Researcher: The target is a DUF3144 domain-containing protein from Xanthomonadaceae.

Target sequence: MSQQDTPAPGTVGTPLDPAFFDCVNQYLELTNKHAQQHGLKRTSIAALYAAARFNAHVYLSVEGDAAAARSEFLDYMTTLYRRMLNEHLDGLGQERNIAVGESELAAEYAALQAAQAAAANADKPE

Starting minibinder: SSPKYTRLELLQFAGELAYELSEEEYLEVIRRVGEEGADSVEGRRLYRALQNVYFMNKEMRAWFQ

A model of the two together, with the target as the first chain:
Amino acid sequence: MSQQDTPAPGTVGTPLDPAFFDCVNQYLELTNKHAQQHGLKRTSIAALYAAARFNAHVYLSVEGDAAAARSEFLDYMTTLYRRMLNEHLDGLGQERNIAVGESELAAEYAALQAAQAAAANADKPE
Amino acid sequence: SSPKYTRLELLQFAGELAYELSEEEYLEVIRRVGEEGADSVEGRRLYRALQNVYFMNKEMRAWFQ
């Protein structure tokens, strides 16, 4: 019935799979079309409004205790979106040679890099 | 000069790797690209895309459980 409620193989561990990007590319095609018709700023808000409406629908469809889980849902979704904004600002700034300021994710990047460096050093023969 | 791949193309490639590889194999790709690609713009762009997908996959798993 709903494609959104039936995960494809591999989505439990890697949600950003080929099917995910197929959807993202189609959404971006649509926002580009609407931006040509209505302008960038109006389109950005319409896309955000639609996403919030749909995510509320999904929450109410899957959550067994909607009143109890409300705050956790809102925190999760806003934190996730903030991360997405950071990632794309960082990446598009790099791609376009635009200074975008320090990423809120910088500590996370550094921690992964340090952990990998420590693991590589531990494996060296001495 | 223009980038060979857009950011979204790099993220899609990283997602395909994460889908095909084990977590440990994927982390090894991140390590190698971070080491071998550090001196090039395209290597650094790919390194960041691989990191982004790694962390975003972890953040999104709760939504799919």
């Amino acid at each position: 019935m709903s494609q959104q409620d039936t995960p494809a193989p591999g989505t439990v561990g890697t949600p950003l799979d080929p099917a995910f990007f197929d959807c993202v590319n189609q959404y971006l095609e649509l926002t580009n079309k609407h931006a040509q018709q209505h302008g960038l700023k109006r389109t950005s808000i319409a896309a955000l409004y639609a996403a919030a409406r749909f995510n509320a629908h999904v929450y109410l469809s899957v959550e067994g205790d909607a009143a109890a889980a409300r705050s956790e849902f809102l925190d999760y979704m806003t934190t996730l979106y903030r991360r997405m904004l950071n990632e794309h600002l960082d990446g598009l700034g790099q791609e376009r040679n635009i200074a975008v300021g320090e990423s809120e994710l910088a500590a996370e990047y550094a921690a992964l890099q340090a952990a990998q460096a420590a693991a590589a050093n531990a494996d060296k023969p001495e | 000069s223009s980038p060979k791949y857009t950011r979204l193309e790099l993220l899609q490639f990283a997602g395909e790797l994460a889908y095909e590889l084990s977590e440990e194999e994927y982390l090894e790709v991140i390590r190698r690209v971070g080491e071998e690609g550090a001196d090039s713009v395209e290597g650094r762009r790919l390194y960041r895309a691989l990191q982004n997908v790694y962390f975003m996959n972890k953040e999104m798993r709760a939504w799919f459980q």

Modeller: All structures and outcomes here come from computation, and none from experimental measurement.

Researcher: What happens with valine in place of the binder's Gln51 and lysine in place of Asn52?

Modeller: Predicted affinity falls sharply. Both original residues, in helix 3, meet target Tyr109: Gln51 rests against it, while Asn52 hydrogen-bonds to it and touches target Glu87. The variant has no reliably predicted binding position, and neither swap can be blamed alone.

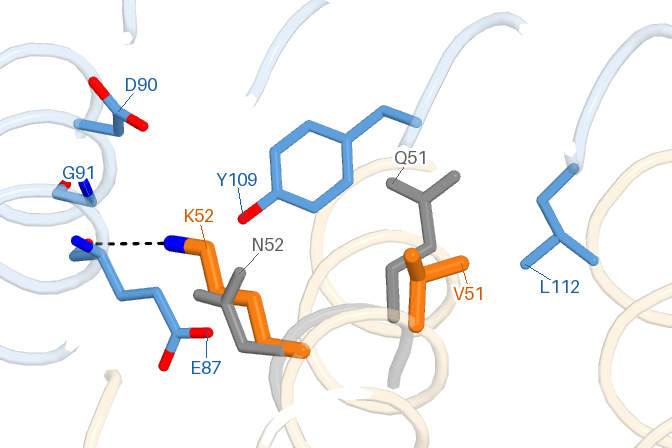
Valine and lysine in place of Gln51 and Asn52, with old side chains gray, new ones orange, and target residues, including Glu87 and Tyr109, blue. Throughout, dashed lines are the polar contacts of just the one model drawn; the description keeps to bonds found in a majority of the models.

Researcher: And phenylalanine in place of Met60, in the binder's tail?

Modeller: On this parent sequence, it is predicted to be very harmful. Methionine nestles among target Pro15, Leu16, Phe20 and Leu80. A rigid ring may be hard to accommodate in this setting, but there is no trustworthy modelled complex to confirm that.

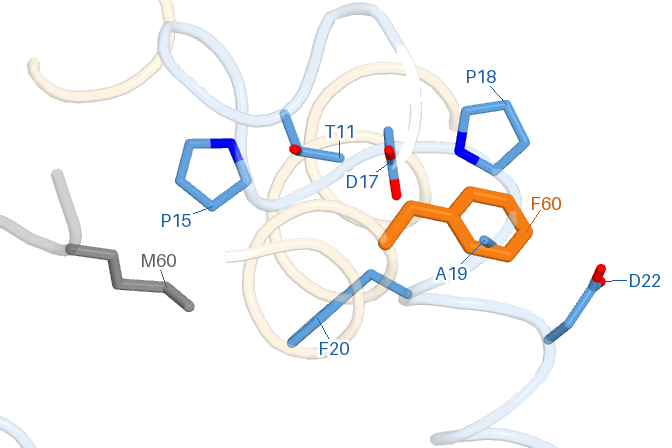
Phenylalanine in place of Met60, overlaid on the parent's pose near target Pro15 and Phe20.

Researcher: What about glutamate in place of Met60?

Modeller: That also brings a large predicted loss, with the binder's placement uncertain. Methionine's neighbours on the target are nonpolar, so burying a charge among them is probably costly.

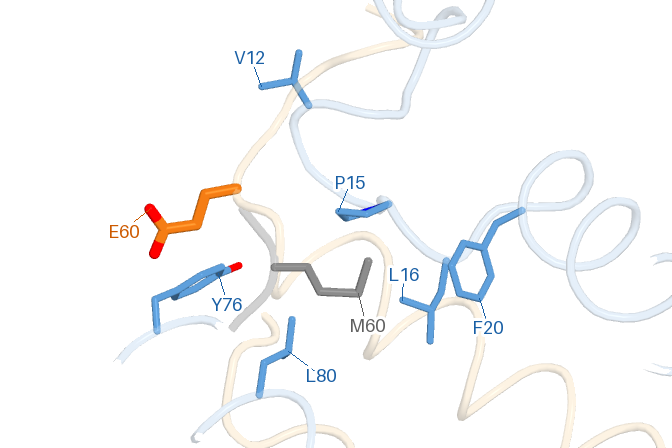
Glutamate in place of Met60, overlaid on the parent's pose near target Leu16, Phe20 and Leu80.

Researcher: How does leucine in place of Gln51 fare?

Modeller: It is predicted to improve binding, and this variant becomes the parent sequence. Leucine still lies against target Tyr109, and a nonpolar side chain plausibly suits that ring better. Elsewhere, binder Leu27 reaches target Leu112, binder Tyr47 hydrogen-bonds to target Gln113, and binder Arg48 moves from target Tyr109 to Asp90.

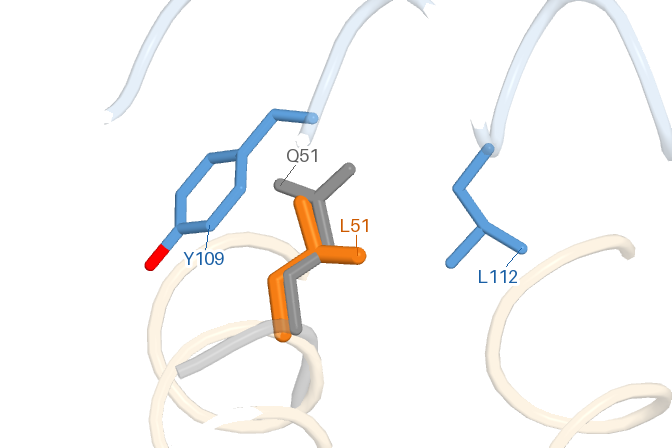
Leucine in place of Gln51, beside target Tyr109 and Leu112.

Researcher: Take isoleucine in place of Met60 together with tyrosine in place of Phe64.

Modeller: Predicted affinity is about level, so the pair is not kept. Isoleucine retains target Pro15 and Leu80 but loses Leu16 and Phe20. Phe64 touched target Pro15, whereas tyrosine finds no lasting partner. The tail seems to tolerate some loosening of its contacts.

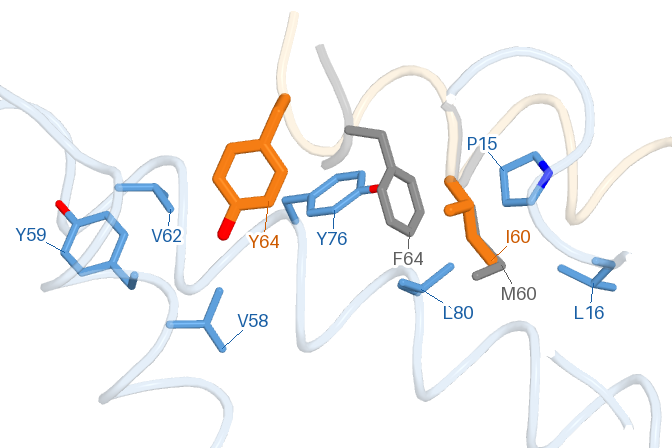
Isoleucine and tyrosine in place of Met60 and Phe64, near target Pro15, Leu16 and Leu80.

Researcher: What does isoleucine in place of Asn57 do?

Modeller: It is predicted to impair binding severely. Either residue at this helix 3 position sits against target Thr14, Pro15 and Leu16, but only asparagine hydrogen-bonds to the Leu16 backbone. Binder Arg61 also loses its bond to the backbone of target Gly13. The amide likely helps pin this target loop, which a hydrocarbon side chain cannot do in the same way.

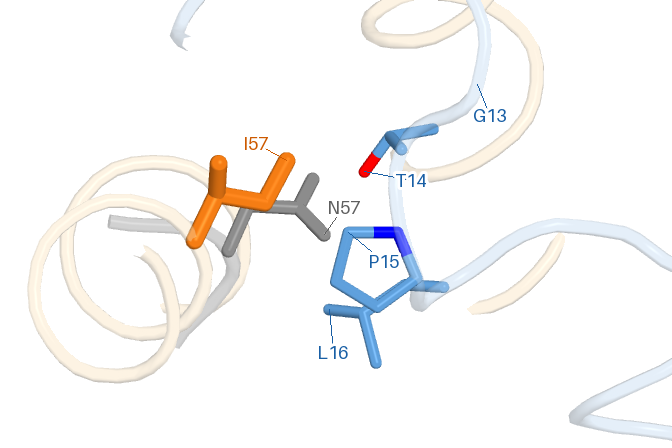
Isoleucine in place of Asn57, beside target Gly13 through Leu16.

Researcher: And isoleucine in place of Arg44, earlier in that helix?

Modeller: The predicted loss is large. Arg44 only grazes target Gln94, and the variant yields no dependable arrangement, so the contacts do not explain this result.

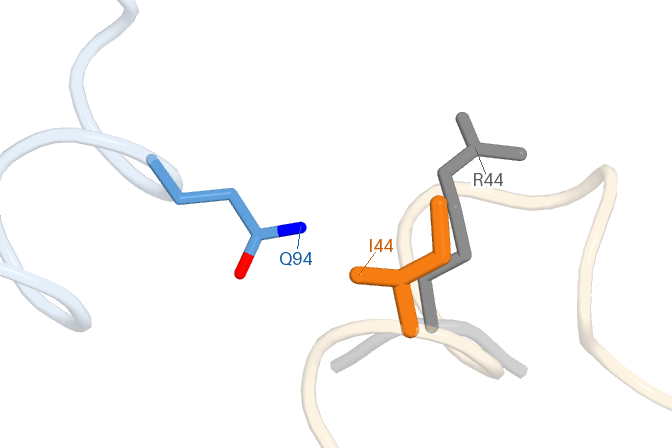
Isoleucine in place of Arg44, overlaid on the parent's pose near target Gln94.

Researcher: In binder helix 1, what about glutamate in place of Arg7?

Modeller: Predicted affinity rises, and the swap joins the parent sequence. Like arginine, glutamate hydrogen-bonds to target His88 and touches Gly91 and Leu92. The bond to the backbone of target Glu87 goes, while a backbone hydrogen bond with target Glu95 forms. Binder Pro3 and Arg45 also pick up target Glu95 and Gln94, respectively. Perhaps the shorter side chain lets this end of the binder settle more snugly.

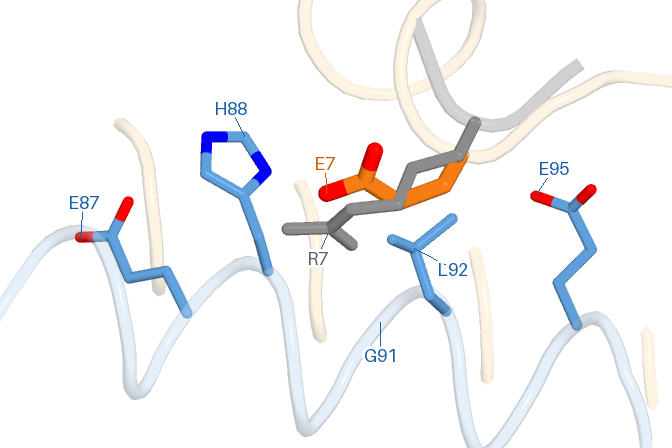
Glutamate in place of Arg7, near target His88, Gly91, Leu92 and Glu95.

Researcher: What comes of aspartate in place of Asn57?

Modeller: It is predicted to be harmful. Aspartate hydrogen-bonds to target Thr14 but gives up Pro15 and the bond to the Leu16 backbone. It has asparagine's shape, yet is charged and lacks the amide's hydrogen-bond donor. Together with the isoleucine result, this suggests that the particular backbone bond matters.

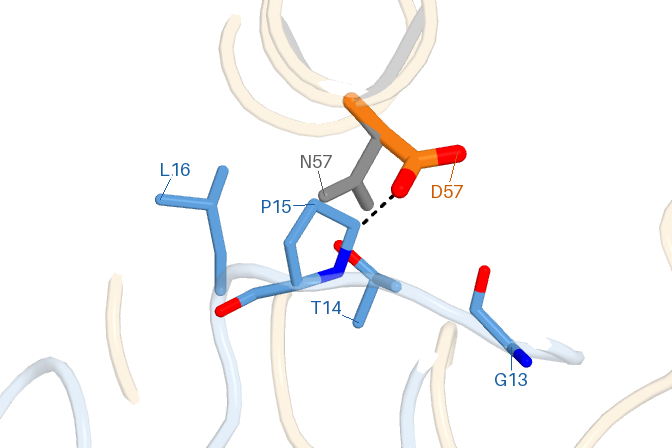
Aspartate in place of Asn57, beside target Thr14, Pro15 and Leu16.

Researcher: Next door, how about tyrosine in place of Met56?

Modeller: Predicted affinity falls steeply. Tyrosine keeps methionine's target partners, Leu16, Leu80, Arg83, Met84 and Glu87, and adds hydrogen bonds to Arg83 and Glu87. However, binder Leu27 loses target Leu112 and Gln116, and binder Glu7 ends up near the like charge of target Glu87. The bulky ring may shift the whole binder, costing more than the new bonds return.

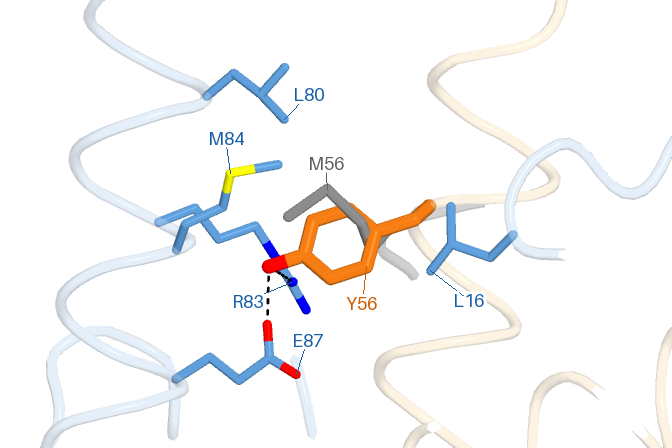
Tyrosine in place of Met56, among target Leu16, Leu80, Arg83, Met84 and Glu87.

Researcher: What follows from histidine in place of Tyr19, in helix 1?

Modeller: The swap is predicted to be harmless but no help, so the parent sequence stands. Both rings lean on target Asp17 and Pro18. A hydrogen bond to target Thr14 replaces one to the Thr6 backbone, apparently an even trade.

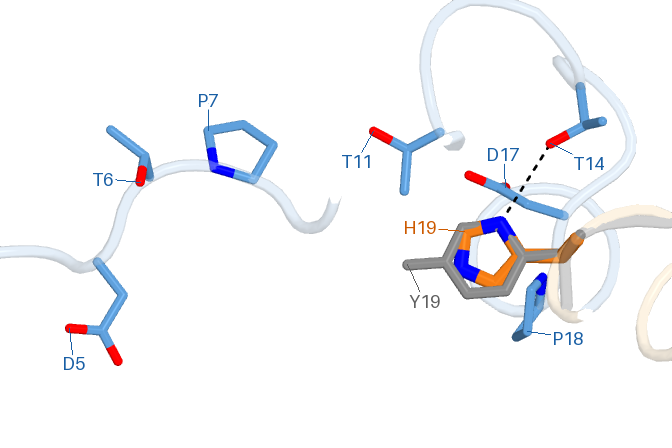
Histidine in place of Tyr19, near target Thr6, Thr14, Asp17 and Pro18.

Researcher: And isoleucine in place of Leu11, in the same helix?

Modeller: Predicted binding hardly changes, and leucine stays. Both isomers offer a nonpolar surface to target Phe21. Binder Leu8 loses its contacts with target Phe21 and Val24, without an evident net cost.

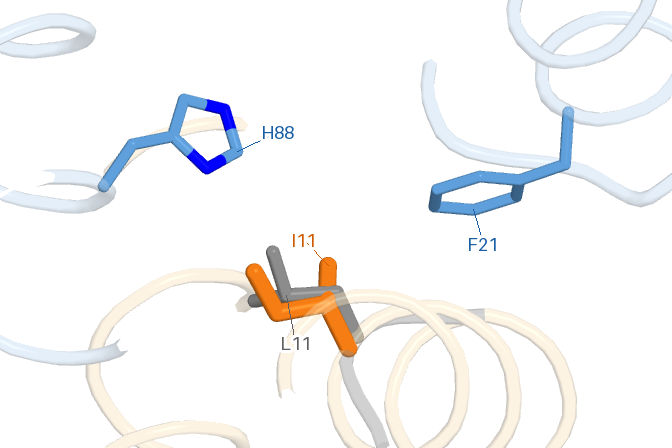
Isoleucine in place of Leu11, near target Phe21 and His88.

Researcher: Back in helix 3, what about leucine in place of Phe55?

Modeller: That gives a predicted loss. Phenylalanine spans target Glu108, Tyr109 and Leu112, while leucine reaches only Tyr109. The broad ring seems better suited to covering this stretch of target helix.

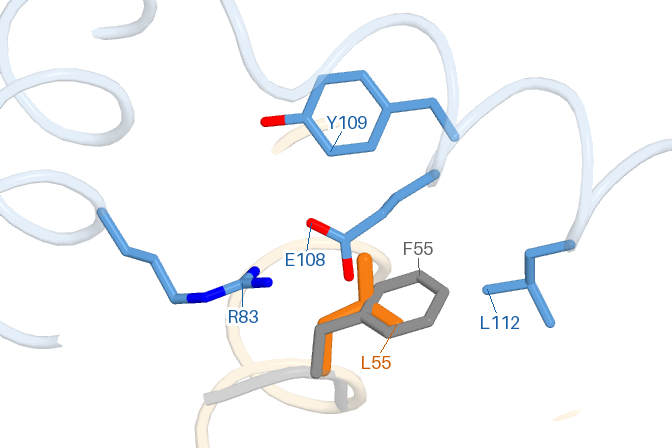
Leucine in place of Phe55, beside target Glu108, Tyr109 and Leu112.

Researcher: How does leucine in place of Phe64 compare with the parent sequence?

Modeller: It is predicted to be neutral and is not carried forward. Either side chain touches target Pro15, so this tail contact does not appear to need an aromatic ring.

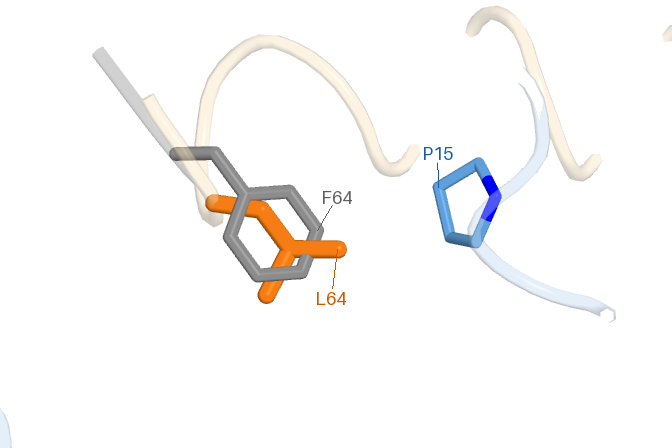
Leucine in place of Phe64, beside target Pro15.

Researcher: In binder helix 2, what does glutamine in place of Leu27 do?

Modeller: It is predicted to impair binding greatly. Leucine's side chain meets target Leu112 while its backbone hydrogen-bonds to target Gln116. The variant cannot be placed with confidence, but a polar amide is presumably a poor substitute in that contact between leucines.

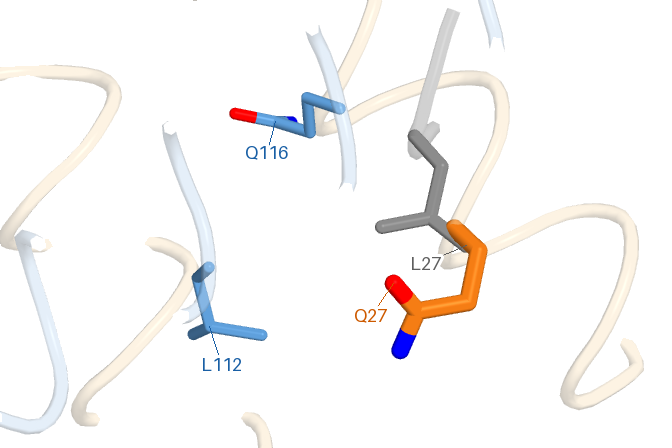
Glutamine in place of Leu27, overlaid on the parent's pose near target Leu112 and Gln116.

Researcher: What about phenylalanine in place of Met60 along with lysine in place of Ala62?

Modeller: The pair is predicted to be helpful, and both swaps enter the parent sequence. Phenylalanine touches target Pro15 and Leu16, as methionine does just before the swap. Ala62 scarcely reaches target Tyr76, whereas lysine forms a salt bridge with target Glu63. Binder Glu59 gains another with target Arg83. These charge pairs may contribute, but lysine is never tested alone. Phenylalanine by itself gave a large predicted loss in the starting design, so its effect may depend on the lysine, the intervening swaps, or both.

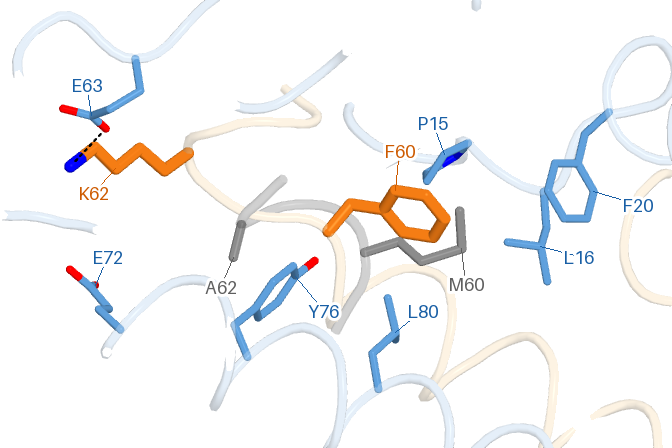
Phenylalanine and lysine in place of Met60 and Ala62, near target Pro15, Leu16, Glu63 and Tyr76.

Researcher: And tyrosine in place of Leu51?

Modeller: Predicted affinity falls, so leucine remains. Leucine touches only target Tyr109, while tyrosine adds Leu112 and a hydrogen bond to Glu108. Meanwhile, binder Leu27 and Tyr54 lose target Leu112, and binder Phe55 loses target Glu108. The larger ring seems to gain its contacts by displacing its neighbours.

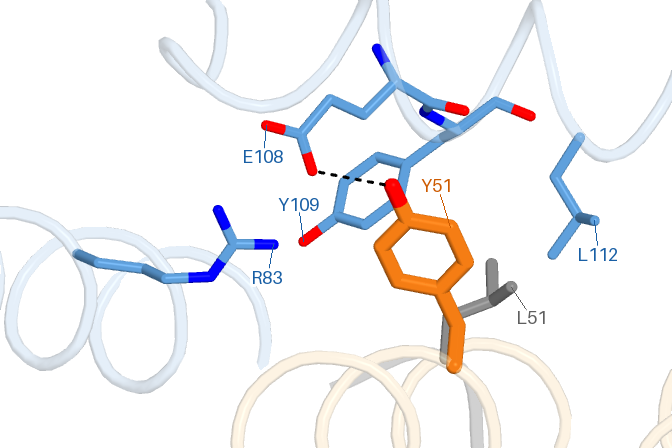
Tyrosine in place of Leu51, beside target Glu108, Tyr109 and Leu112.

Researcher: Which design comes out best overall?

Modeller: The one with glutamate in place of Arg7, leucine in place of Gln51, phenylalanine in place of Met60 and lysine in place of Ala62. Its predicted gain over the start is large, and its interface is modelled with confidence.

Final sequence: SSPKYTELELLQFAGELAYELSEEEYLEVIRRVGEEGADSVEGRRLYRALLNVYFMNKEFRKWFQ

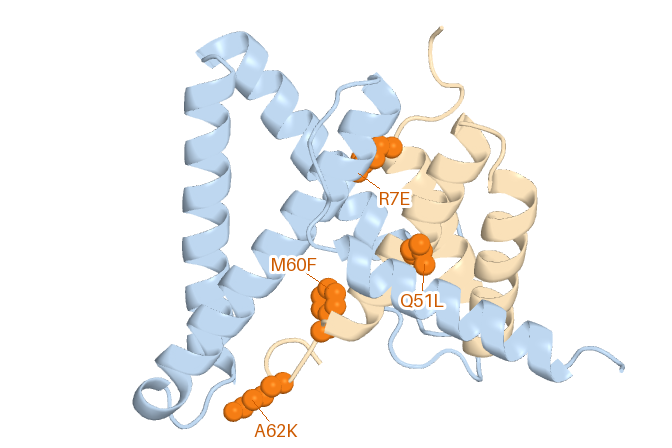
The whole final complex, with the target pale blue, the binder pale orange, and side chains that differ from the start as orange spheres.

Researcher: So what does this target want from a binder?

Modeller: The predictions favor nonpolar side chains of fitting size at the core. Against target Tyr109 and Leu112, that means leucine at binder positions 27 and 51 and phenylalanine at 55. They favor flexible methionine at 56, among target Leu16, Leu80 and Met84, and asparagine at 57 to bond with the target's Leu16 backbone.

Toward the binder's ends, they favor glutamate at 7, beside target His88, and phenylalanine at 60 paired with lysine at 62, which faces target Glu63. Binder positions 11, 19 and 64 tolerate the similar side chains tried, although in the final complex Phe64 lies against target Val58, Phe73, Tyr76 and Met77, where that tolerance is untested.

The predictions argue against tyrosine at binder positions 51 or 56, shrinking 55 to leucine, glutamine at 27, a negative charge at 60 and replacing the amide at 57. They also disfavor isoleucine at 44, and valine at 51 combined with lysine at 52, for less clear reasons. An extra hydrogen bond appears to be a poor bargain when neighbouring residues lose their hold on the target.